# A helical minibinder on a NarL/FixJ response regulator

The surface this binder covers is formed by a helix near the target's N-terminus and a neighboring loop that runs into another helix. The target is a DNA-binding NarL/FixJ family response regulator from Hansschlegelia, and the 88-residue minibinder meets it with helices 1 and 2.

Target sequence: MRVLILEDQAIVGLEVEAIVRARLPGATVTLAATIREGRDVARGTVDLALLDIDVADGKTYELASDLDRAGARVIFVSGSTRADTPQGLTHLAFISKPFSHFEIVRAIEEACAEAPRARRTEDL

Starting binder: GPLAEAHRRFLEENKEEFAEEVELFYEENVAQGPDLEAFLRRAEGLERRAAEHMRERGLSEELVREFQRFADREIEEGRRRVLEELAR

Predicted starting complex, target first:
């Protein structure tokens, strides 16, 4: 299982990674601090993405949409309000910062309990 | 120079973020019944991972040790607070 964490606060990203690794011990986890880095990771398969909305090089909404369409489970972890979420992304899980350890664990468990989404076969 | 400034800024940001995370660890720990070993395991684990990450980012050992001294003080303060809750 391949997990992307996109968070520009390094310590926050490391804590989320620790939670993911403890809950999904076989996962390959990649930390990214920018949308550019996140897109480089997303050129490969991503099964689960935990994304801050506001990072140094912009908002992650477009990346989240691309990952969702590609079949990844996408969770927002952000200080932004859910109310600002674009209409096409309101179905994605959302955790407000500051978050508890339990909130992250539960979101991971719920995402991993869902049936795998179909992979898009005609992406270029 | 510009690299040294970037490393100093990264260090200072990580100190602030670490202190905030330790406060959250404390709050969750107390809310679920104070447990000193659990608090220390989380906080010390985060310190080790943060120090490793700083080295991967190219920060000097002098800067990493500065972070570790800061983090040790934050963890010690959290330890004292958890012990106070256990004594209540």
């Amino acid at each position: 299982m391949r997990v992307l964490i996109l968070e520009d606060q390094a310590i926050v990203g490391l804590e989320v990674e620790a939670i993911v690794r403890a809950r999904l011990p076989g996962a390959t986890v990649t930390l990214a601090a920018t949308i550019r880095e996140g897109r480089d990771v997303a050129r490969g398969t991503v099964d689960l993405a935990l994304l801050d909305i506001d990072v140094a090089d912009g908002k992650t909404y477009e990346l989240a949409s691309d990952l969702d369409r590609a079949g990844a489970r996408v969770i927002f972890v952000s200080g932004s309000t859910r109310a600002d979420t674009p209409q096409g992304l309101t179905h994605l899980a959302f955790i407000s910062k500051p978050f508890s350890h339990f909130e992250i664990v539960r979101a991971i468990e719920e995402a991993c309990a869902e049936a795998p989404r179909a992979r898009r076969t005609e992406d270029l | 120079g510009p690299l040294a400034e970037a490393h100093r800024r990264f260090l200072e940001e990580n100190k602030e973020e670490f202190a905030e995370e330790v406060e959250l660890f404390y709050e969750e720990n107390v809310a679920q019944g104070p447990d000193l070993e659990a608090f220390l395991r989380r906080a010390e684990g985060l310190e080790r991972r943060a120090a490793e990450h700083m080295r991967e980012r190219g920060l000097s050992e002098e800067l990493v040790r500065e972070f570790q001294r800061f983090a040790d003080r934050e963890i010690e303060e959290g330890r004292r607070r958890v012990l106070e809750e256990l004594a209540r």

Every structure here is computed, and every outcome reflects a prediction about the interface rather than a measured affinity. Each mutant makes one replacement in the baseline, the best design so far, and is compared with it.

## Around target I11

The first mutant, L46F, changes a leucine on binder helix 2 that rests against target I11. It ranks far worse, and the starting design remains the baseline. The prediction cannot place this binder reliably, so there are no new contacts to read. Perhaps the rigid ring is too bulky for the leucine's space.

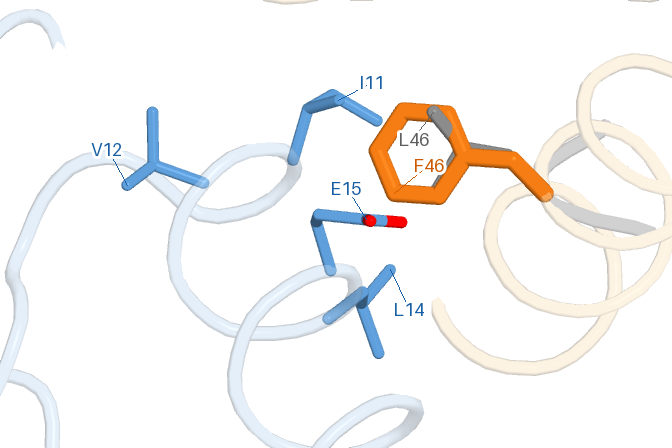
L46F is laid onto the baseline's pose near target I11, V12, L14 and E15, with the old side chain gray, the new one orange and target residues blue. Each close-up shows one of several predicted models, with close polar atoms joined by dashes; the discussion ignores those that don't recur across predictions.

On helix 1, N14I replaces an asparagine that also touches target I11. The modelled interface improves, and this mutant becomes the baseline. Isoleucine keeps the contact, and binder F18 now reaches I11 as well. A nonpolar side chain probably suits this greasy neighbor better than an amide, and asparagine is also a relatively poor helix former.

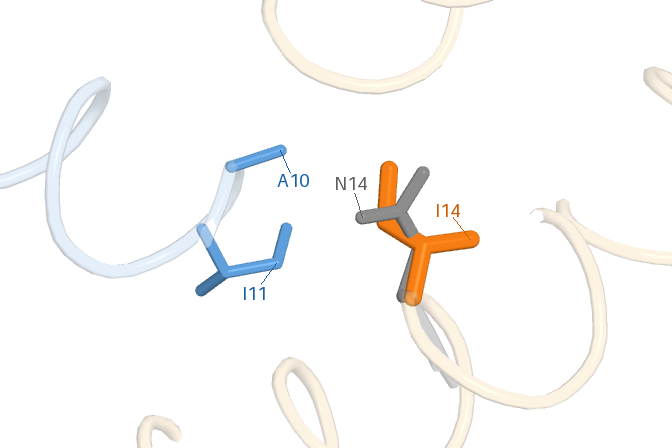
N14I is shown beside target A10 and I11.

Farther along helix 1, E21M swaps out a glutamate that lies against target I11 and E15, close to the latter's negative charge. The mutant ranks far better, so E21M joins N14I in the baseline. Methionine retains both neighbors and adds target V12. The likely benefit is twofold: repulsion between the acids disappears, and a flexible, nonpolar chain settles against hydrophobic side chains.

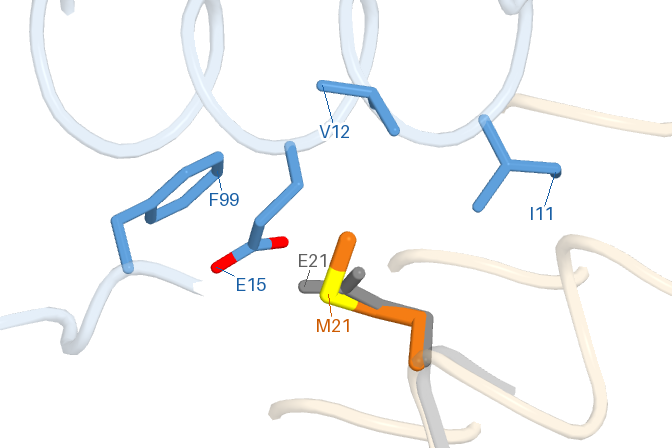
E21M appears with target I11, V12, E15 and F99.

F18Y adds a hydroxyl to the helix 1 ring that contacts target I11. The ranking is about the same, and the baseline keeps phenylalanine. Tyrosine makes the same contact, suggesting that the ring does the work and the hydroxyl is merely tolerated.

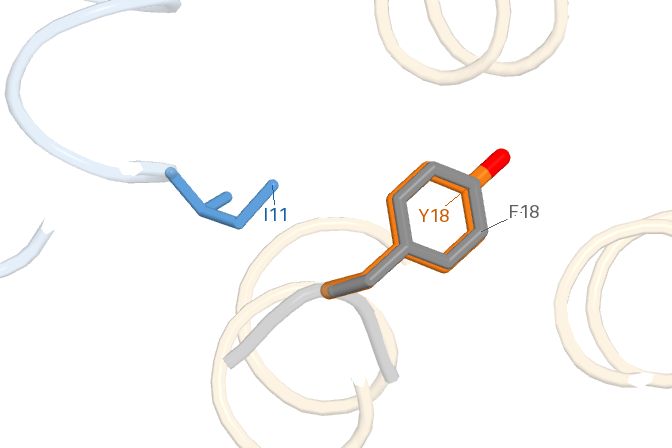
F18Y is shown next to target I11.

## The start of the target helix

Binder E17, on helix 1, touches target Q9 and I11 and hydrogen bonds to the backbone of A10 and I11. E17W puts tryptophan there. The modelled interface deteriorates sharply, leaving no dependable arrangement of the complex, and the replacement is dropped. Backbone NH groups in a helix's first turn lack their usual partners. Glutamate probably caps them by accepting hydrogen bonds, which tryptophan's side chain cannot do.

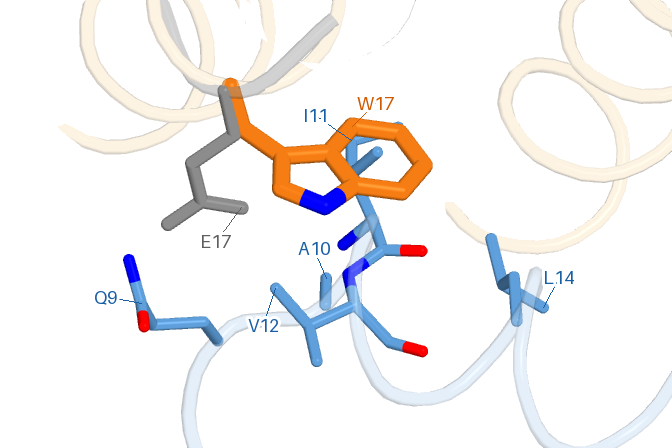
E17W is overlaid on the baseline's pose with target Q9, A10, I11, V12 and L14.

F18V trades the binder's ring against target I11 for a small, branched side chain. This mutant ranks far worse and is set aside. Valine still touches I11, so the contacts alone do not explain the loss. It may fill the space less well than a ring, or its branching near the backbone may unsettle helix 1.

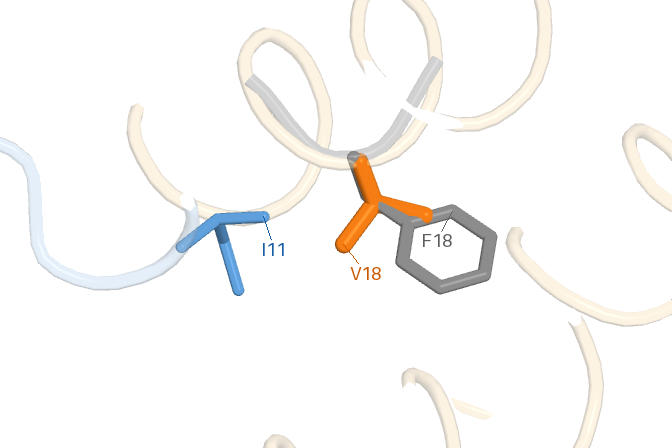
F18V is drawn with target I11.

Earlier on helix 1, F10L replaces a phenylalanine that leans on target A10. Little changes in the ranking, and the baseline stands. Leucine has no consistent contact with the target, but binder I14 now meets A10. The ring's contact seems either minor or easy for a neighbor to take over.

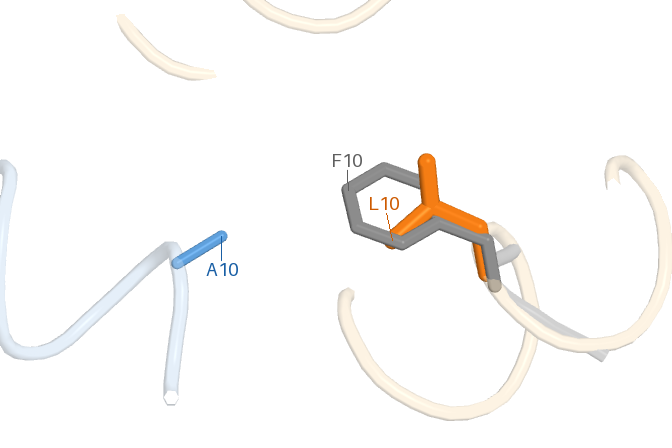
F10L is shown near target A10.

I14A trims the binder's isoleucine beside target I11 to a methyl group. The modelled interface holds about level, and isoleucine stays. Alanine still touches I11, while other contacts shift: binder M21 exchanges target I11 for F99, binder L46 gains target L14 and E15, and binder L24 loses target P98. The earlier gain at position 14 may therefore owe more to removing asparagine than to isoleucine's bulk.

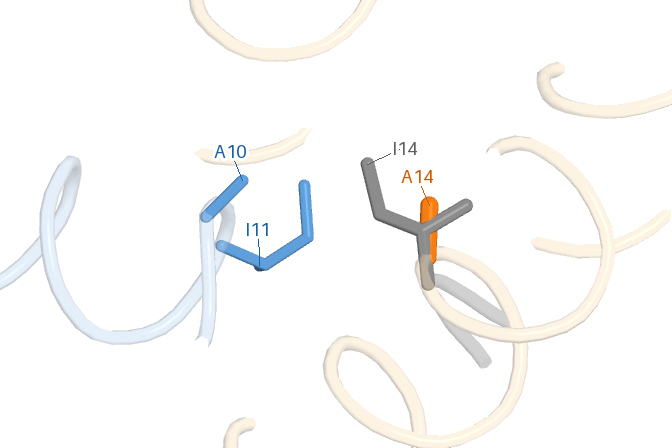
I14A appears alongside target A10 and I11.

E17I puts a hydrophobic side chain in place of the binder glutamate that bonds to the backbone of target A10 and I11. It ranks far worse and is discarded. No trustworthy docking emerges. Isoleucine is much smaller than tryptophan, so the more plausible shared cause is the missing hydrogen bond acceptor.

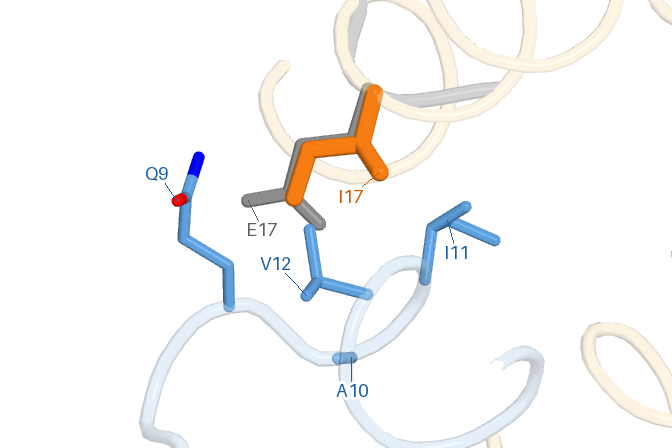
E17I is superimposed on the baseline's pose beside target Q9, A10, I11 and V12.

Over on helix 2, H53M changes a histidine that sits against target L14. The result is roughly a tie, which leaves histidine in the baseline. Methionine touches L14 and extends to target A10, but that extra reach apparently adds little.

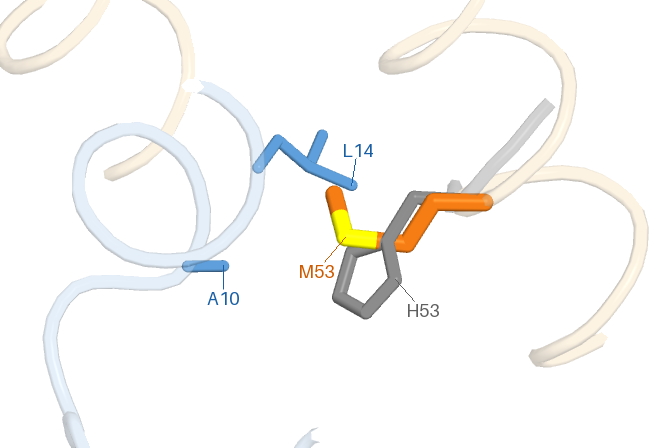
H53M is shown with target A10 and L14.

E17Q turns the binder's acid at the backbone of target A10 and I11 into a neutral amide of similar shape. It ranks about the same, and the baseline is unchanged. Glutamine preserves those hydrogen bonds and the contacts with target Q9 and I11. Taken with tryptophan and isoleucine, this suggests that position 17 needs a well-placed oxygen to accept hydrogen bonds, while the charge is optional.

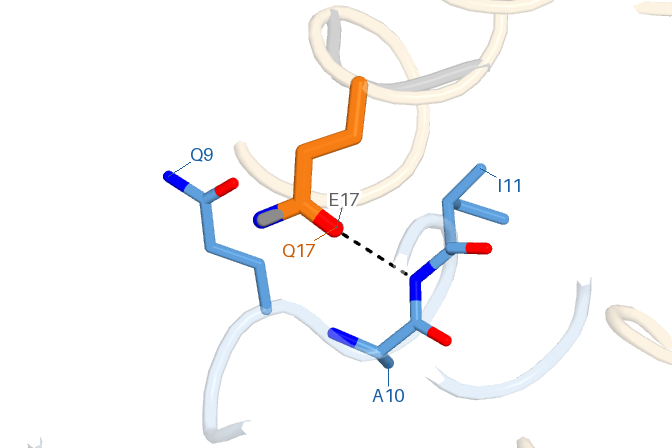
E17Q is drawn beside target Q9, A10 and I11.

## Around target E15

M21R brings a positive charge to the binder position that contacts target I11, V12 and E15. The modelled interface deteriorates greatly, so methionine is retained. Arginine touches target I11 and F99, hydrogen bonds to the F99 backbone and forms a salt bridge with E15, but loses V12. Meanwhile, binder R49 gives up the salt bridge it makes with E15 in the baseline and rests on target A18. The new ion pair seems to displace an existing one, while putting a charge among hydrophobic groups.

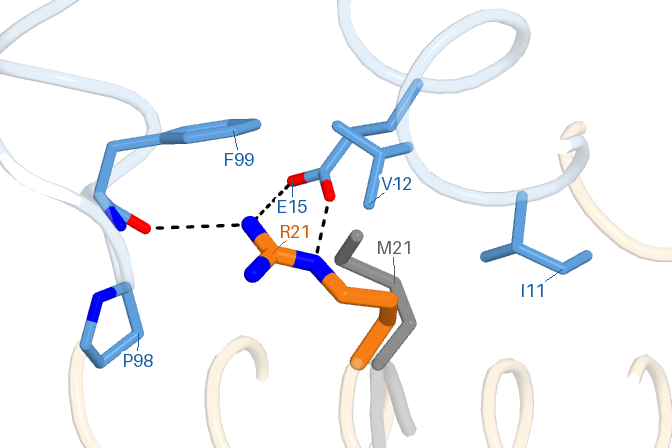
M21R appears among target I11, V12, E15, P98 and F99.

R49F replaces that helix 2 arginine, the partner of target E15, with an aromatic ring. The mutant ranks far worse and is not carried forward. Its placement on the target is uncertain, but losing the salt bridge is a reasonable explanation, since phenylalanine offers an acid nothing comparable.

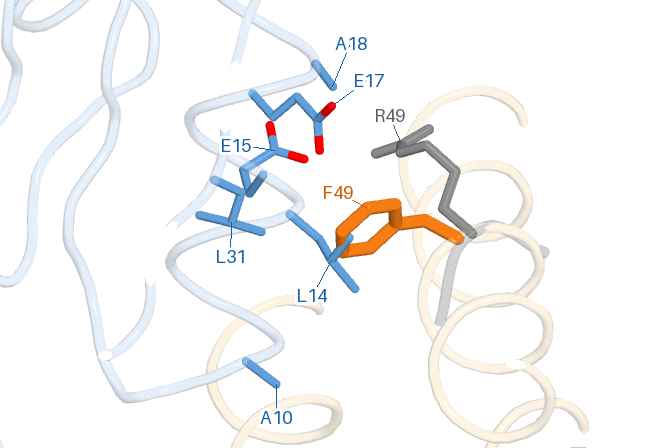
R49F is laid onto the baseline's pose with the target's A10, L14, E15, E17, A18 and L31.

R49E keeps the same binder position polar but reverses the charge facing target E15. Again the modelled interface deteriorates steeply, and arginine stays. Glutamate only grazes target L14, which binder L46 now also contacts. Repulsion from E15 may contribute, though what both replacements at position 49 share is the loss of a positive partner for it.

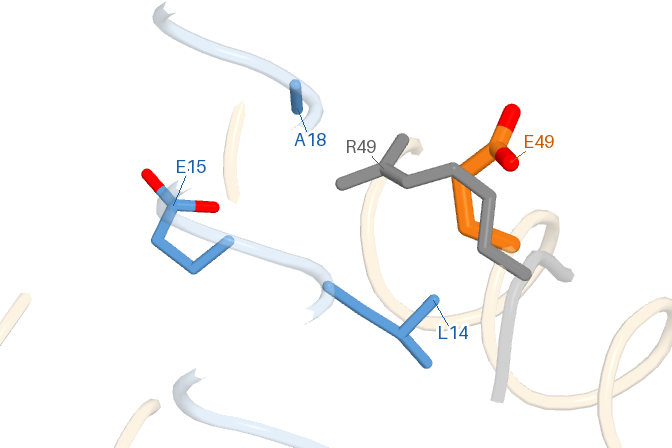
R49E is shown near target L14, E15 and A18.

## The target loop and the helix beside it

Binder E28, on helix 1, lies against target S100 and H101 and hydrogen bonds to the H101 backbone. E28S shortens it to serine. This ranks worse, and glutamate is kept. Serine makes no lasting contact with the target, probably because its hydroxyl cannot span the gap. H101 begins another target helix, so E28 may serve as a cap much as binder E17 does.

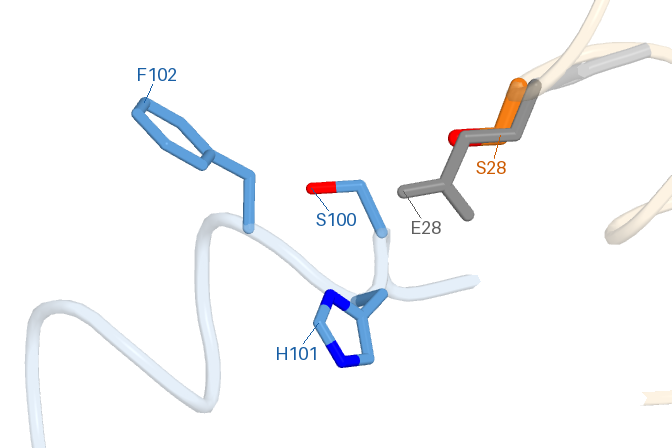
E28S is drawn with target S100, H101 and F102.

H53F exchanges the binder's histidine at target L14 for a nonpolar ring. The ranking hardly moves, and the baseline carries on. Phenylalanine contacts target A10 and L14, and binder R42 picks up target H101. As with methionine, added contacts bring no clear benefit, suggesting that position 53 is permissive.

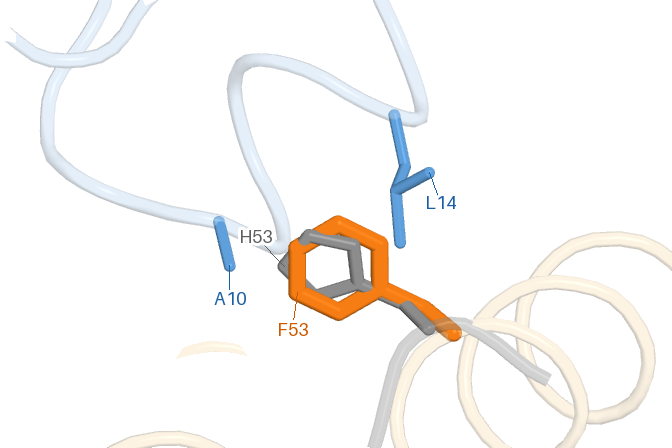
H53F appears next to target A10 and L14.

M21Y places an aromatic side chain where the binder's methionine meets target I11, V12 and E15. It ranks far worse and is not adopted. Tyrosine keeps all those neighbors and adds target F99, so the contacts do not account for the drop. A broad, rigid ring with a polar tip may fit less comfortably than a slender chain that can bend.

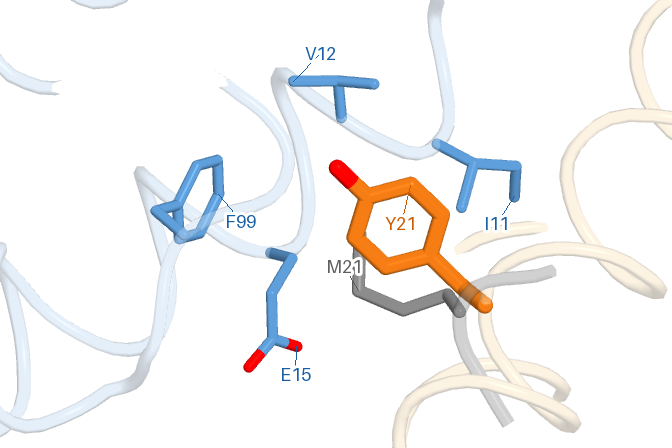
M21Y is shown among target I11, V12, E15 and F99.

## The interface as a whole

The best design overall carries N14I and E21M. It ranks far better than the start, and its interface is predicted with confidence.

Final binder: GPLAEAHRRFLEEIKEEFAEMVELFYEENVAQGPDLEAFLRRAEGLERRAAEHMRERGLSEELVREFQRFADREIEEGRRRVLEELAR

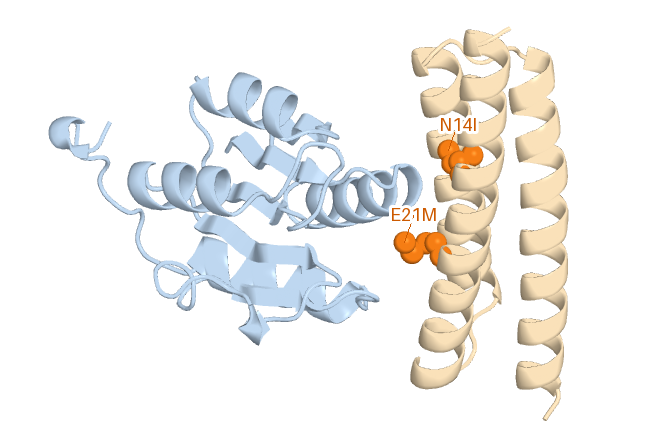
The final complex shows the target in pale blue and the binder in pale orange, with the side chains changed by N14I and E21M as orange spheres.

The predictions favor a binder that surrounds target I11 and V12 with well-fitted, largely nonpolar side chains. At binder position 21, flexible methionine is strongly preferred to glutamate, arginine or tyrosine. Position 18 favors an aromatic ring over valine, position 46 favors leucine over phenylalanine, and position 14 accepts isoleucine or alanine. Positions 10 and 53 tolerate the replacements tried.

Around that patch, the predictions favor specific polar partners: glutamate or glutamine at binder position 17 for the backbone of target A10 and I11, a long acceptor such as glutamate at 28 for the backbone of target H101, and arginine at 49, which joins binder R42 in pairing with target E15. They argue against removing these partners, and against putting charge or a bulky ring at position 21, even when doing so creates new contacts.